# Binding an exonuclease domain-containing protein with a minibinder

The target is an exonuclease domain-containing protein from Bacillota.

Target sequence: MDFIVFDLEWNVAGKVNKVDKATQDAIPFEIIEIGAVKLDAELRQTSKFSVFIRPRVYPVLSGQVASVTRRLQQSLKYGLTFPDAARGFLEWCGPDYLFCTWSENDTSALKMNLKYYGLADQLRVRCLDVQYLFDELIEQADMQRSIEYAVDFLRLPKSQPFHQAVNDAWYTGRILAEISAIMHKERPDLHLADRYAFDPNINRSSQLFLNDHVSVEEALTHLQSLPLHCPACESALTQTREWQLEGSKAQAGFTCPEHGRIIGKSRFRVKDSAKVQAFVTIRLDRDREA

Starting minibinder: MELAIRLPSGIYLHQDLKHAAPNGDRRLRGRGRRGSEADEDAFFDLFSRLVDAIVEARARDPGTPLSEIVRALAAELDADDDEPRATIRVVRAD

Co-folded model of the target and the binder:
Amino acid sequence: MDFIVFDLEWNVAGKVNKVDKATQDAIPFEIIEIGAVKLDAELRQTSKFSVFIRPRVYPVLSGQVASVTRRLQQSLKYGLTFPDAARGFLEWCGPDYLFCTWSENDTSALKMNLKYYGLADQLRVRCLDVQYLFDELIEQADMQRSIEYAVDFLRLPKSQPFHQAVNDAWYTGRILAEISAIMHKERPDLHLADRYAFDPNINRSSQLFLNDHVSVEEALTHLQSLPLHCPACESALTQTREWQLEGSKAQAGFTCPEHGRIIGKSRFRVKDSAKVQAFVTIRLDRDREA
Amino acid sequence: MELAIRLPSGIYLHQDLKHAAPNGDRRLRGRGRRGSEADEDAFFDLFSRLVDAIVEARARDPGTPLSEIVRALAAELDADDDEPRATIRVVRAD
Repeated sequence: MDFIVFDLEWNVAGKVNKVDKATQDAIPFEIIEIGAVKLDAELRQTSKFSVFIRPRVYPVLSGQVASVTRRLQQSLKYGLTFPDAARGFLEWCGPDYLFCTWSENDTSALKMNLKYYGLADQLRVRCLDVQYLFDELIEQADMQRSIEYAVDFLRLPKSQPFHQAVNDAWYTGRILAEISAIMHKERPDLHLADRYAFDPNINRSSQLFLNDHVSVEEALTHLQSLPLHCPACESALTQTREWQLEGSKAQAGFTCPEHGRIIGKSRFRVKDSAKVQAFVTIRLDRDREA
Repeated sequence: MELAIRLPSGIYLHQDLKHAAPNGDRRLRGRGRRGSEADEDAFFDLFSRLVDAIVEARARDPGTPLSEIVRALAAELDADDDEPRATIRVVRAD
């Protein structure tokens, strides 16, 4: 099994790329660069892939992208079409692999662009979120960090320029290899792919918004009475830990027979009229056995 | 109804909006985890505004489609010059 570590760049709708609502809704961002490295089972790099994609839907680079991108604009002029680039990328991936990205946004973007161009409706591959692994296993700060932050934290060499897709993919692969090496020493029975790989096609979270409560205690009482359902399969959840309030936040535990541990978190806020709102997230835990 | 939500960090979320309970509770379904604290605050603020828009529109006309309400909110947010801010789009109306 190979690990395909990839990073994307994309362009968006905005003042410079006006499209109709149906188009903007179907493809809110368009991929303009794919950068990737292939790692073997020991997380050693064996190959790389880099392609620029000539944008069709959003042809003028938007503000922030344009400000960094004179070289990119010349590369895009001679880029492939998205269908040709995507077919080349997927063929290069081979028959037996996982996707690895710094965040889930890149797998979501790839899926959306494949669907828009009629190439696929879903990704038939499991994924690793290396940004999540860094937070969960290394720093444990409950923060989304940049690639560069993680490189600095792990004291890895900065031998390539950041903010090019193939180089960012290379750094993501170095971070994954370092996380794996640390975990092999500390927890030698932990297999990262087995514990943390996810299906990018299932829903892994739901949010519930509670409104017009007279107090945090009333909102919490209401929340404790709500039947909750698995975000992936909508099966009724079995509660394993009661909602416990600490300050303006609460947490509870659940299980789904098919999808394992579920975590519930709530934040409470007093609105201008002294009414209480709650924002509740129900999420699959990445480790089914816990 | 399926929504696309863009957070201040640039993260895109696809969400399935469902009406869950009589007291105005609303449900979203999606993939991924929360962004930064600023992204989370923007998401909470967006959803608070959405709930207010639903209540107001349905007080005027109980039959107002949810997709029409979301599109009106999206237009309001797009007209505001403050960037970066959460935005919302209807991807699939039901």

All structures and binding effects described here are predicted by computer rather than measured in a laboratory.

## The binder's loop, helix and third strand

Would R33H+F44A hurt how this binder sticks to the target? Binder R33 lies in a loop and F44 in the first helix. The starting design cannot be placed reliably on the target, so what they touch is unknown.

Prediction: Yes, the pair is expected to hurt, and the starting sequence remains the working design. The candidate has no reliable placement either, so contacts cannot explain the loss. Alanine removes a large hydrophobic ring and histidine gives up most of arginine's charge; either could matter.

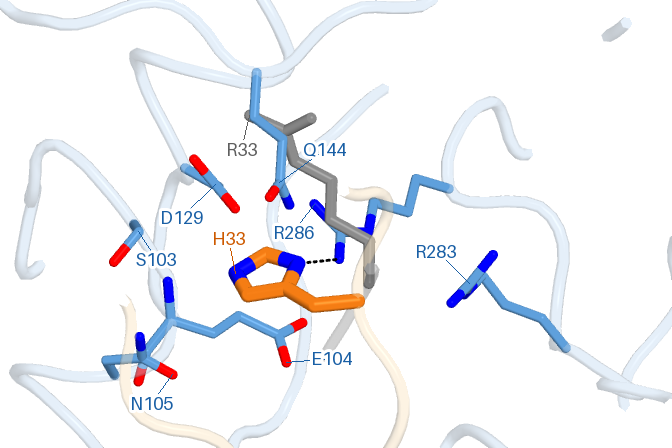
R33H near target E104, N105, Q144 and R286, with the old side chain in gray, the new one in orange and target residues in blue. Throughout, dashed lines are the polar contacts of just the one model drawn; the text follows the consensus of the predictions, so the two can differ.

Does the D45N variant gain or lose affinity compared with the working design? Binder D45 sits in the first helix, with no partners that can be assigned.

Prediction: Neither; computed affinity is about the same, and D45 stays. Asparagine keeps roughly the shape of aspartate without its charge, but with the binding geometry unsettled, this says little about the value of that charge.

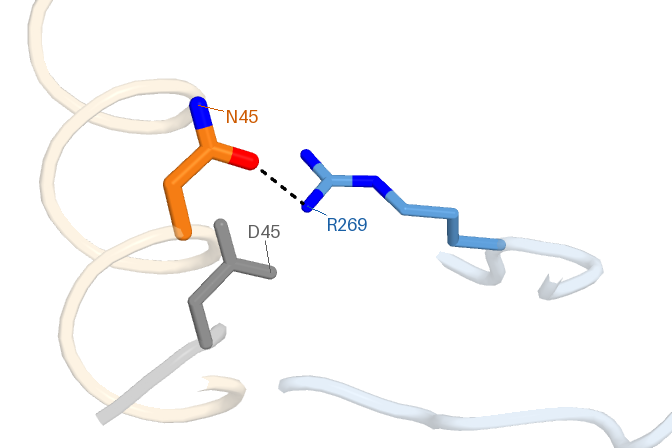
D45N, shown with target R269.

What does L28S do to binding? L28 belongs to the binder's third strand, and its contacts are likewise uncertain.

Prediction: It weakens predicted binding, so leucine is kept. No dependable model of the complex shows why. A small polar serine may remove hydrophobic packing, either within the binder or against the target.

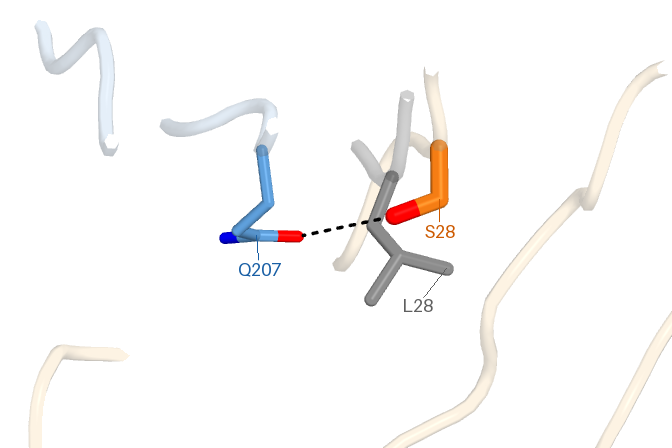
L28S, shown with target Q207.

Would S36Y hurt the binder's hold on the target? Binder S36 is in the loop just before the first helix, without an identifiable partner.

Prediction: No, it likely has no real effect, and S36 stays. Adding a large aromatic side chain leaves the binder's position on the target unresolved.

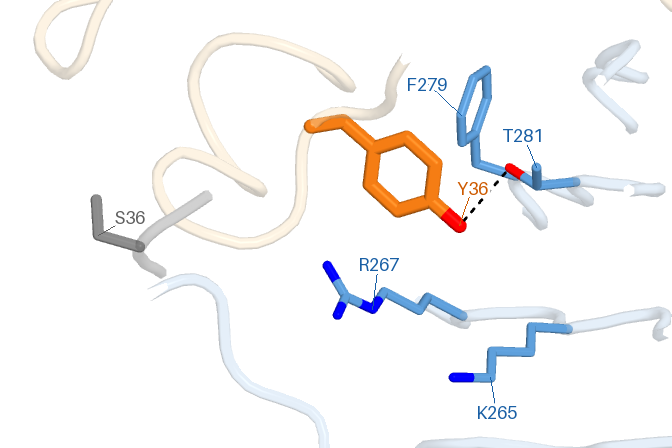
S36Y, with the old binder laid onto the new pose beside target K265, R267, F279 and T281.

Does R29V+F47M gain or lose affinity against the working design? Binder R29 is in the third strand and F47 in the first helix, and neither has trustworthy contacts.

Prediction: It gains predicted affinity and becomes the working design. The binder now takes a defined position, with V29 against target N203, S206 and P231, and M47 against target F209. Valine favors strands and suits a nonpolar proline ring, while flexible methionine can mold itself to an aromatic neighbor. Both are plausible reasons, but the replacements arrive together and neither can take sole credit.

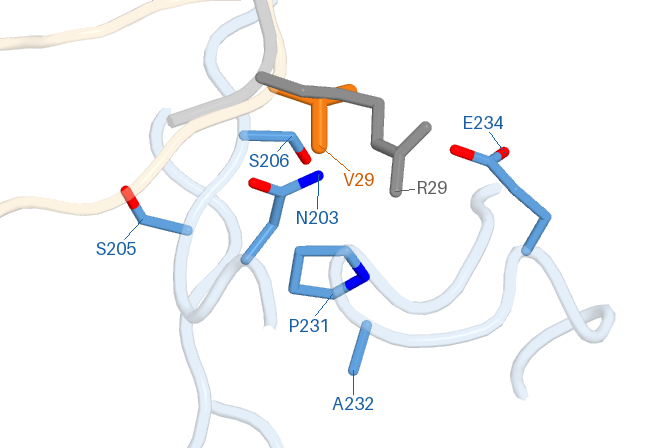
R29V among target N203, S205, S206, P231 and E234.

## The strands and the helix face

What does D25V do to binding? Binder D25, in the third strand, rests against target L210 and hydrogen-bonds to target H222 and the backbone of N211.

Prediction: It weakens modelled binding and is set aside. The candidate no longer settles convincingly on the target. Valine's side chain cannot form hydrogen bonds, which suggests that polar contacts matter more here than a preference for strands.

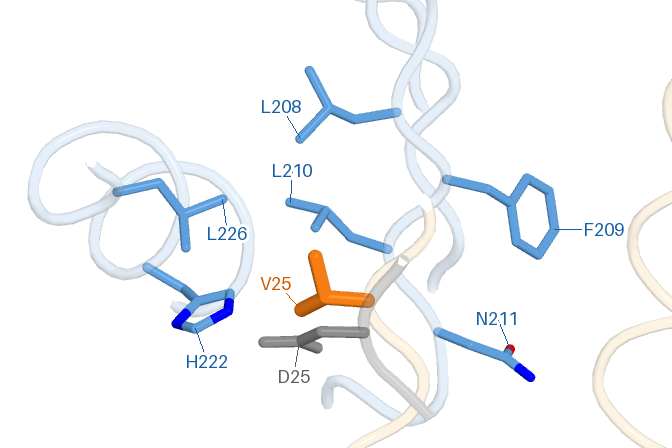
Binder D25V beside target L210, N211 and H222.

Would R89E make the binder stick less well? R89, in the binder's fourth strand, only grazes target Q24 and D25.

Prediction: Yes, it is predicted to hurt, so R89 is retained. The binder's placement becomes uncertain. A likely cause is the charge reversal, which would put an acid near the target's acidic D25. Charges can act even where direct contact is slight.

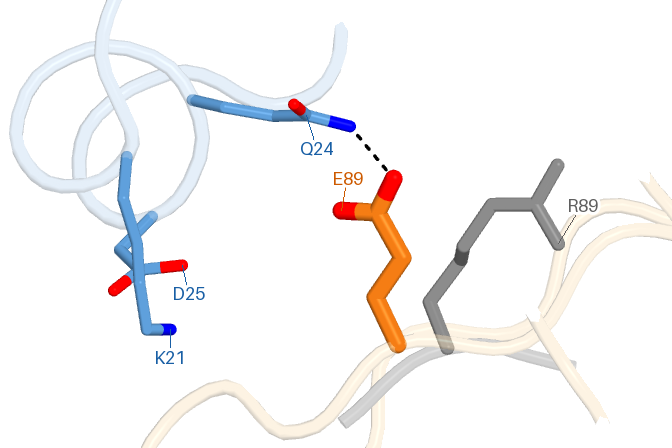
R89E, shown with target K21, Q24 and D25.

Does the G32A+F44Y variant gain or lose affinity? Binder G32, in the loop, hydrogen-bonds through its backbone to target R204. On the helix, F44 nestles among target F209, R267, R269, Q277 and F279.

Prediction: It loses a great deal of predicted affinity, and neither replacement is kept. No reliable complex remains to inspect. Tyrosine's hydroxyl may crowd a site fitted to phenylalanine, or alanine may disfavor a backbone shape open to glycine. This candidate cannot separate the two.

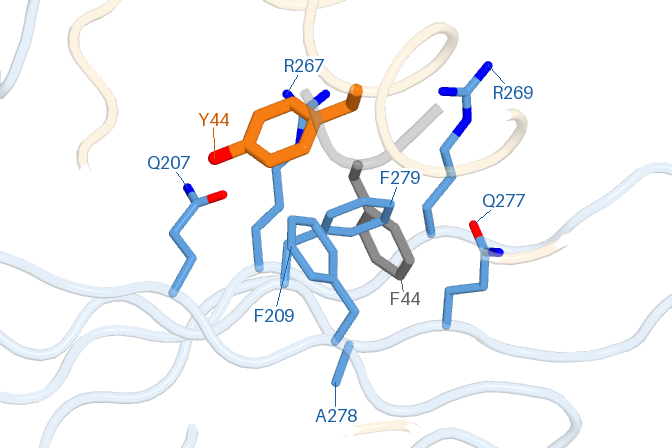
F44Y among target F209, R267, R269, Q277 and F279.

What does E37K+S48T do to binding? Both positions are in the binder's first helix. E37 forms a salt bridge with target K249, while S48 touches target F209 and hydrogen-bonds to K271 and Q277.

Prediction: It is expected to weaken binding, and the working design stands. New contacts cannot be assigned with confidence. Lysine would turn attraction to target K249 into repulsion, and threonine's extra methyl could misalign the hydroxyl or strain the helix. Either or both may be responsible.

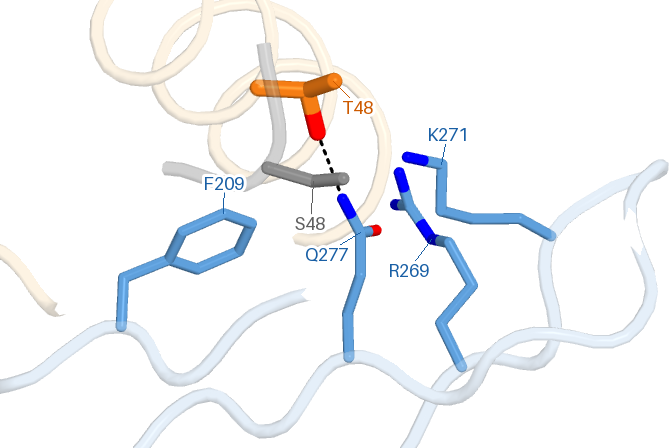
S48T beside target F209, R269, K271 and Q277.

## The loop and the strand pairing

Would R31D+R33L hurt how the binder sticks? In the binder's loop, R31 hydrogen-bonds to target S108 but lies near the like-charged K111, and R33 leans on target Q144.

Prediction: No, it should actually help, and both replacements enter the working design. D31 keeps the bond to target S108, while L33 has no consistent partner. Relief of repulsion from target K111 is a plausible reason, though R31D is not tested alone. The modelled gain comes despite lost hydrogen bonds from binder G30 to target R204 and binder S48 to target K271, and despite binder R34 approaching the positive target R286.

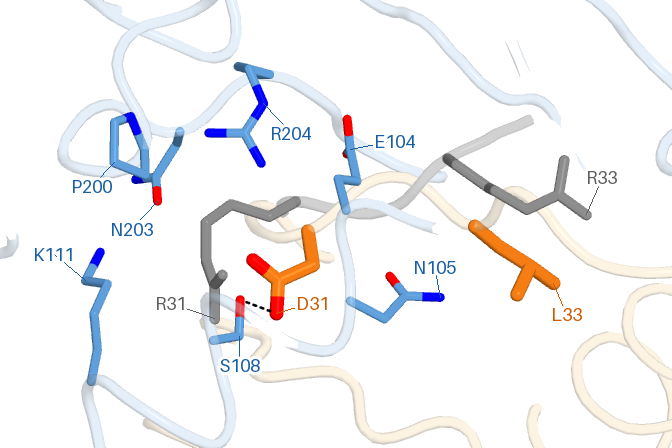
R31D+R33L, shown with target E104, N105, S108, K111 and R204.

Does R26I gain or lose affinity compared with the working design? Binder R26, in the third strand, makes a backbone-to-backbone hydrogen bond with target F209.

Prediction: It gains computed affinity and is carried forward. I26 keeps that bond and adds side-chain contact with F209. Nearby, binder N23 gains a hydrogen bond to target D212, and binder G24 and D25 gain bonds to target N211. Binder D25 loses target H222, however, and binder V51 eases away from target F209 and N211. A branched hydrophobic residue probably both steadies the strand and suits the aromatic ring beside it.

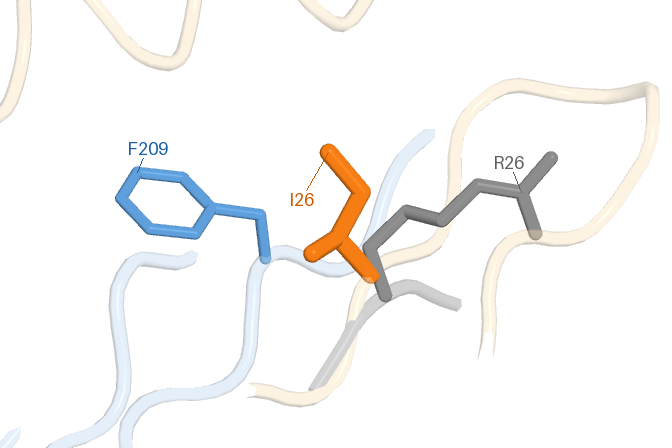
R26I next to target F209.

What does D31E do to binding? In the binder's loop, D31 hydrogen-bonds to target S108 and, through its backbone, to target Q207.

Prediction: It weakens predicted binding, so D31 stays. E31 still reaches S108, but the bond to Q207 disappears. Binder Y12 loses contact with target S108, and binder G24 and D25 lose bonds to target N211. New contacts from binder H14, N23 and S48 to target M112, N211 and K271, respectively, do not compensate. Since the charge is unchanged, the extra length probably shifts the loop.

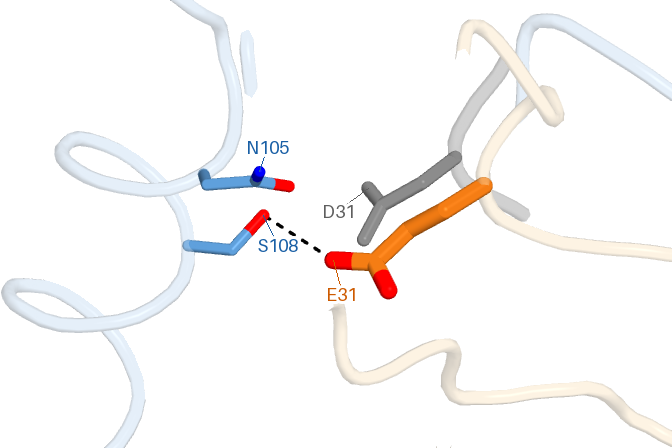
D31E, shown with target N105 and S108.

## Around target F209

Would M47Y hurt the binder's grip? M47, on the binder's first helix, lies against target F209.

Prediction: No, there is likely no real effect, and M47 is kept. Y47 also meets F209, which regains contact with binder V51 but loses binder F43. The position seems to accept either a flexible or an aromatic side chain, with the packing merely redistributed.

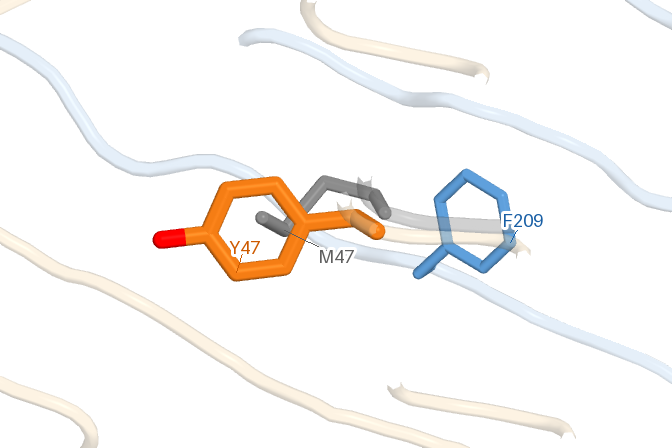
M47Y beside target F209.

Does G35L+V51A gain or lose affinity? Binder G35, in the loop, just brushes target Q144, and V51, in the first helix, makes only glancing contact with target N211 and Q277.

Prediction: It gains modelled affinity and becomes the working design. L35 still hardly reaches Q144, whereas A51 fits against target F209 and N211. Binder R27 and L28 gain hydrogen bonds to target S206, and binder N23 trades its bond to target D212 for one to N211. Binder Y12 and G24 lose contacts with target S108 and N211, respectively. Small, helix-friendly alanine may let the helix sit closer, although a contribution from L35 cannot be excluded.

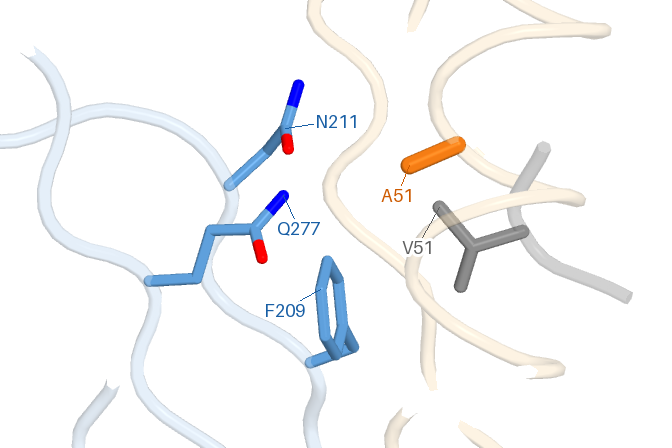
V51A, shown with target F209, N211 and Q277.

What does I26F+R27S do to binding? In the working design's third strand, I26 now meets target F209 only through their backbone hydrogen bond. Binder R27 hydrogen-bonds to target S206, lies along L208 and forms a salt bridge with E234.

Prediction: Nothing notable; predicted binding holds steady, and the pair is not adopted. F26 keeps the backbone bond and adds packing against F209, while S27 only skims target Q207 and L208. Binder L28, V29 and G30 also lose contacts with target S206, P231 and R204, respectively. Aromatic packing may offset these losses, or neither replacement may matter much.

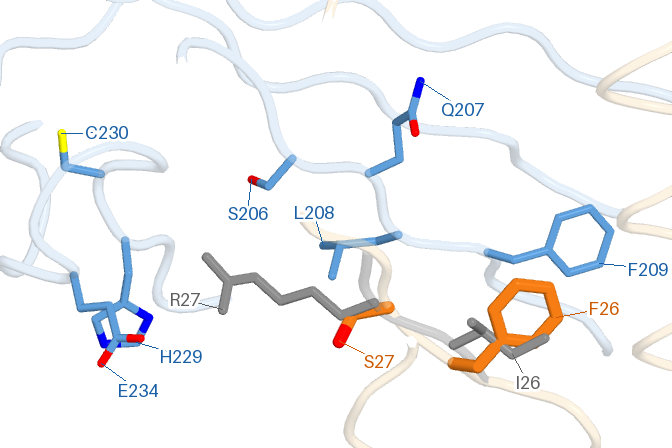
I26F+R27S beside target S206, Q207, L208, F209 and E234.

## The whole interface

The best design overall carries R26I+R29V+R31D+R33L+G35L+F47M+V51A. It is predicted to bind far better than the starting design, with a confidently modelled interface.

Final sequence: MELAIRLPSGIYLHQDLKHAAPNGDIRLVGDGLRLSEADEDAFFDLMSRLADAIVEARARDPGTPLSEIVRALAAELDADDDEPRATIRVVRAD

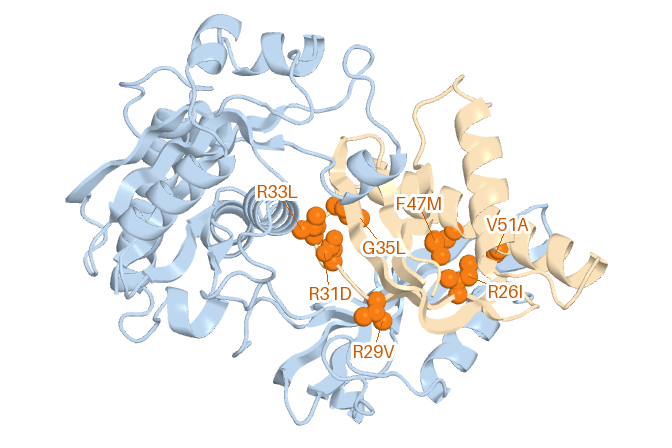
The whole final complex, with the target in pale blue, the binder in pale orange and side chains that differ from the start as orange spheres.

The predictions favor a binder whose positions 26, 28 and 30 pair backbone to backbone with the target strand from R204 to F209. Along this stretch they favor hydrophobic side chains at binder positions 26, 28 and probably 29, preceded by a hydrogen-bonding aspartate at 25.

On the binder's helix, they favor a nonpolar face over target F209 and F279: phenylalanines at 43 and 44, methionine or tyrosine at 47, and probably a small residue at 51. Polar residues border this face. Binder D41, D45 and D52 form salt bridges with the basic patch of target R267, R269 and K271, while binder S48 hydrogen-bonds to target K271 and Q277. Elsewhere, a short acid appears to suit binder position 31, and arginine suits position 89, near target D25.

The predictions argue against valine at binder position 25, serine at 28, and glutamate at 31 or 89. They also suggest caution in replacing binder G32, E37, F44 or S48, although that evidence comes only from paired replacements.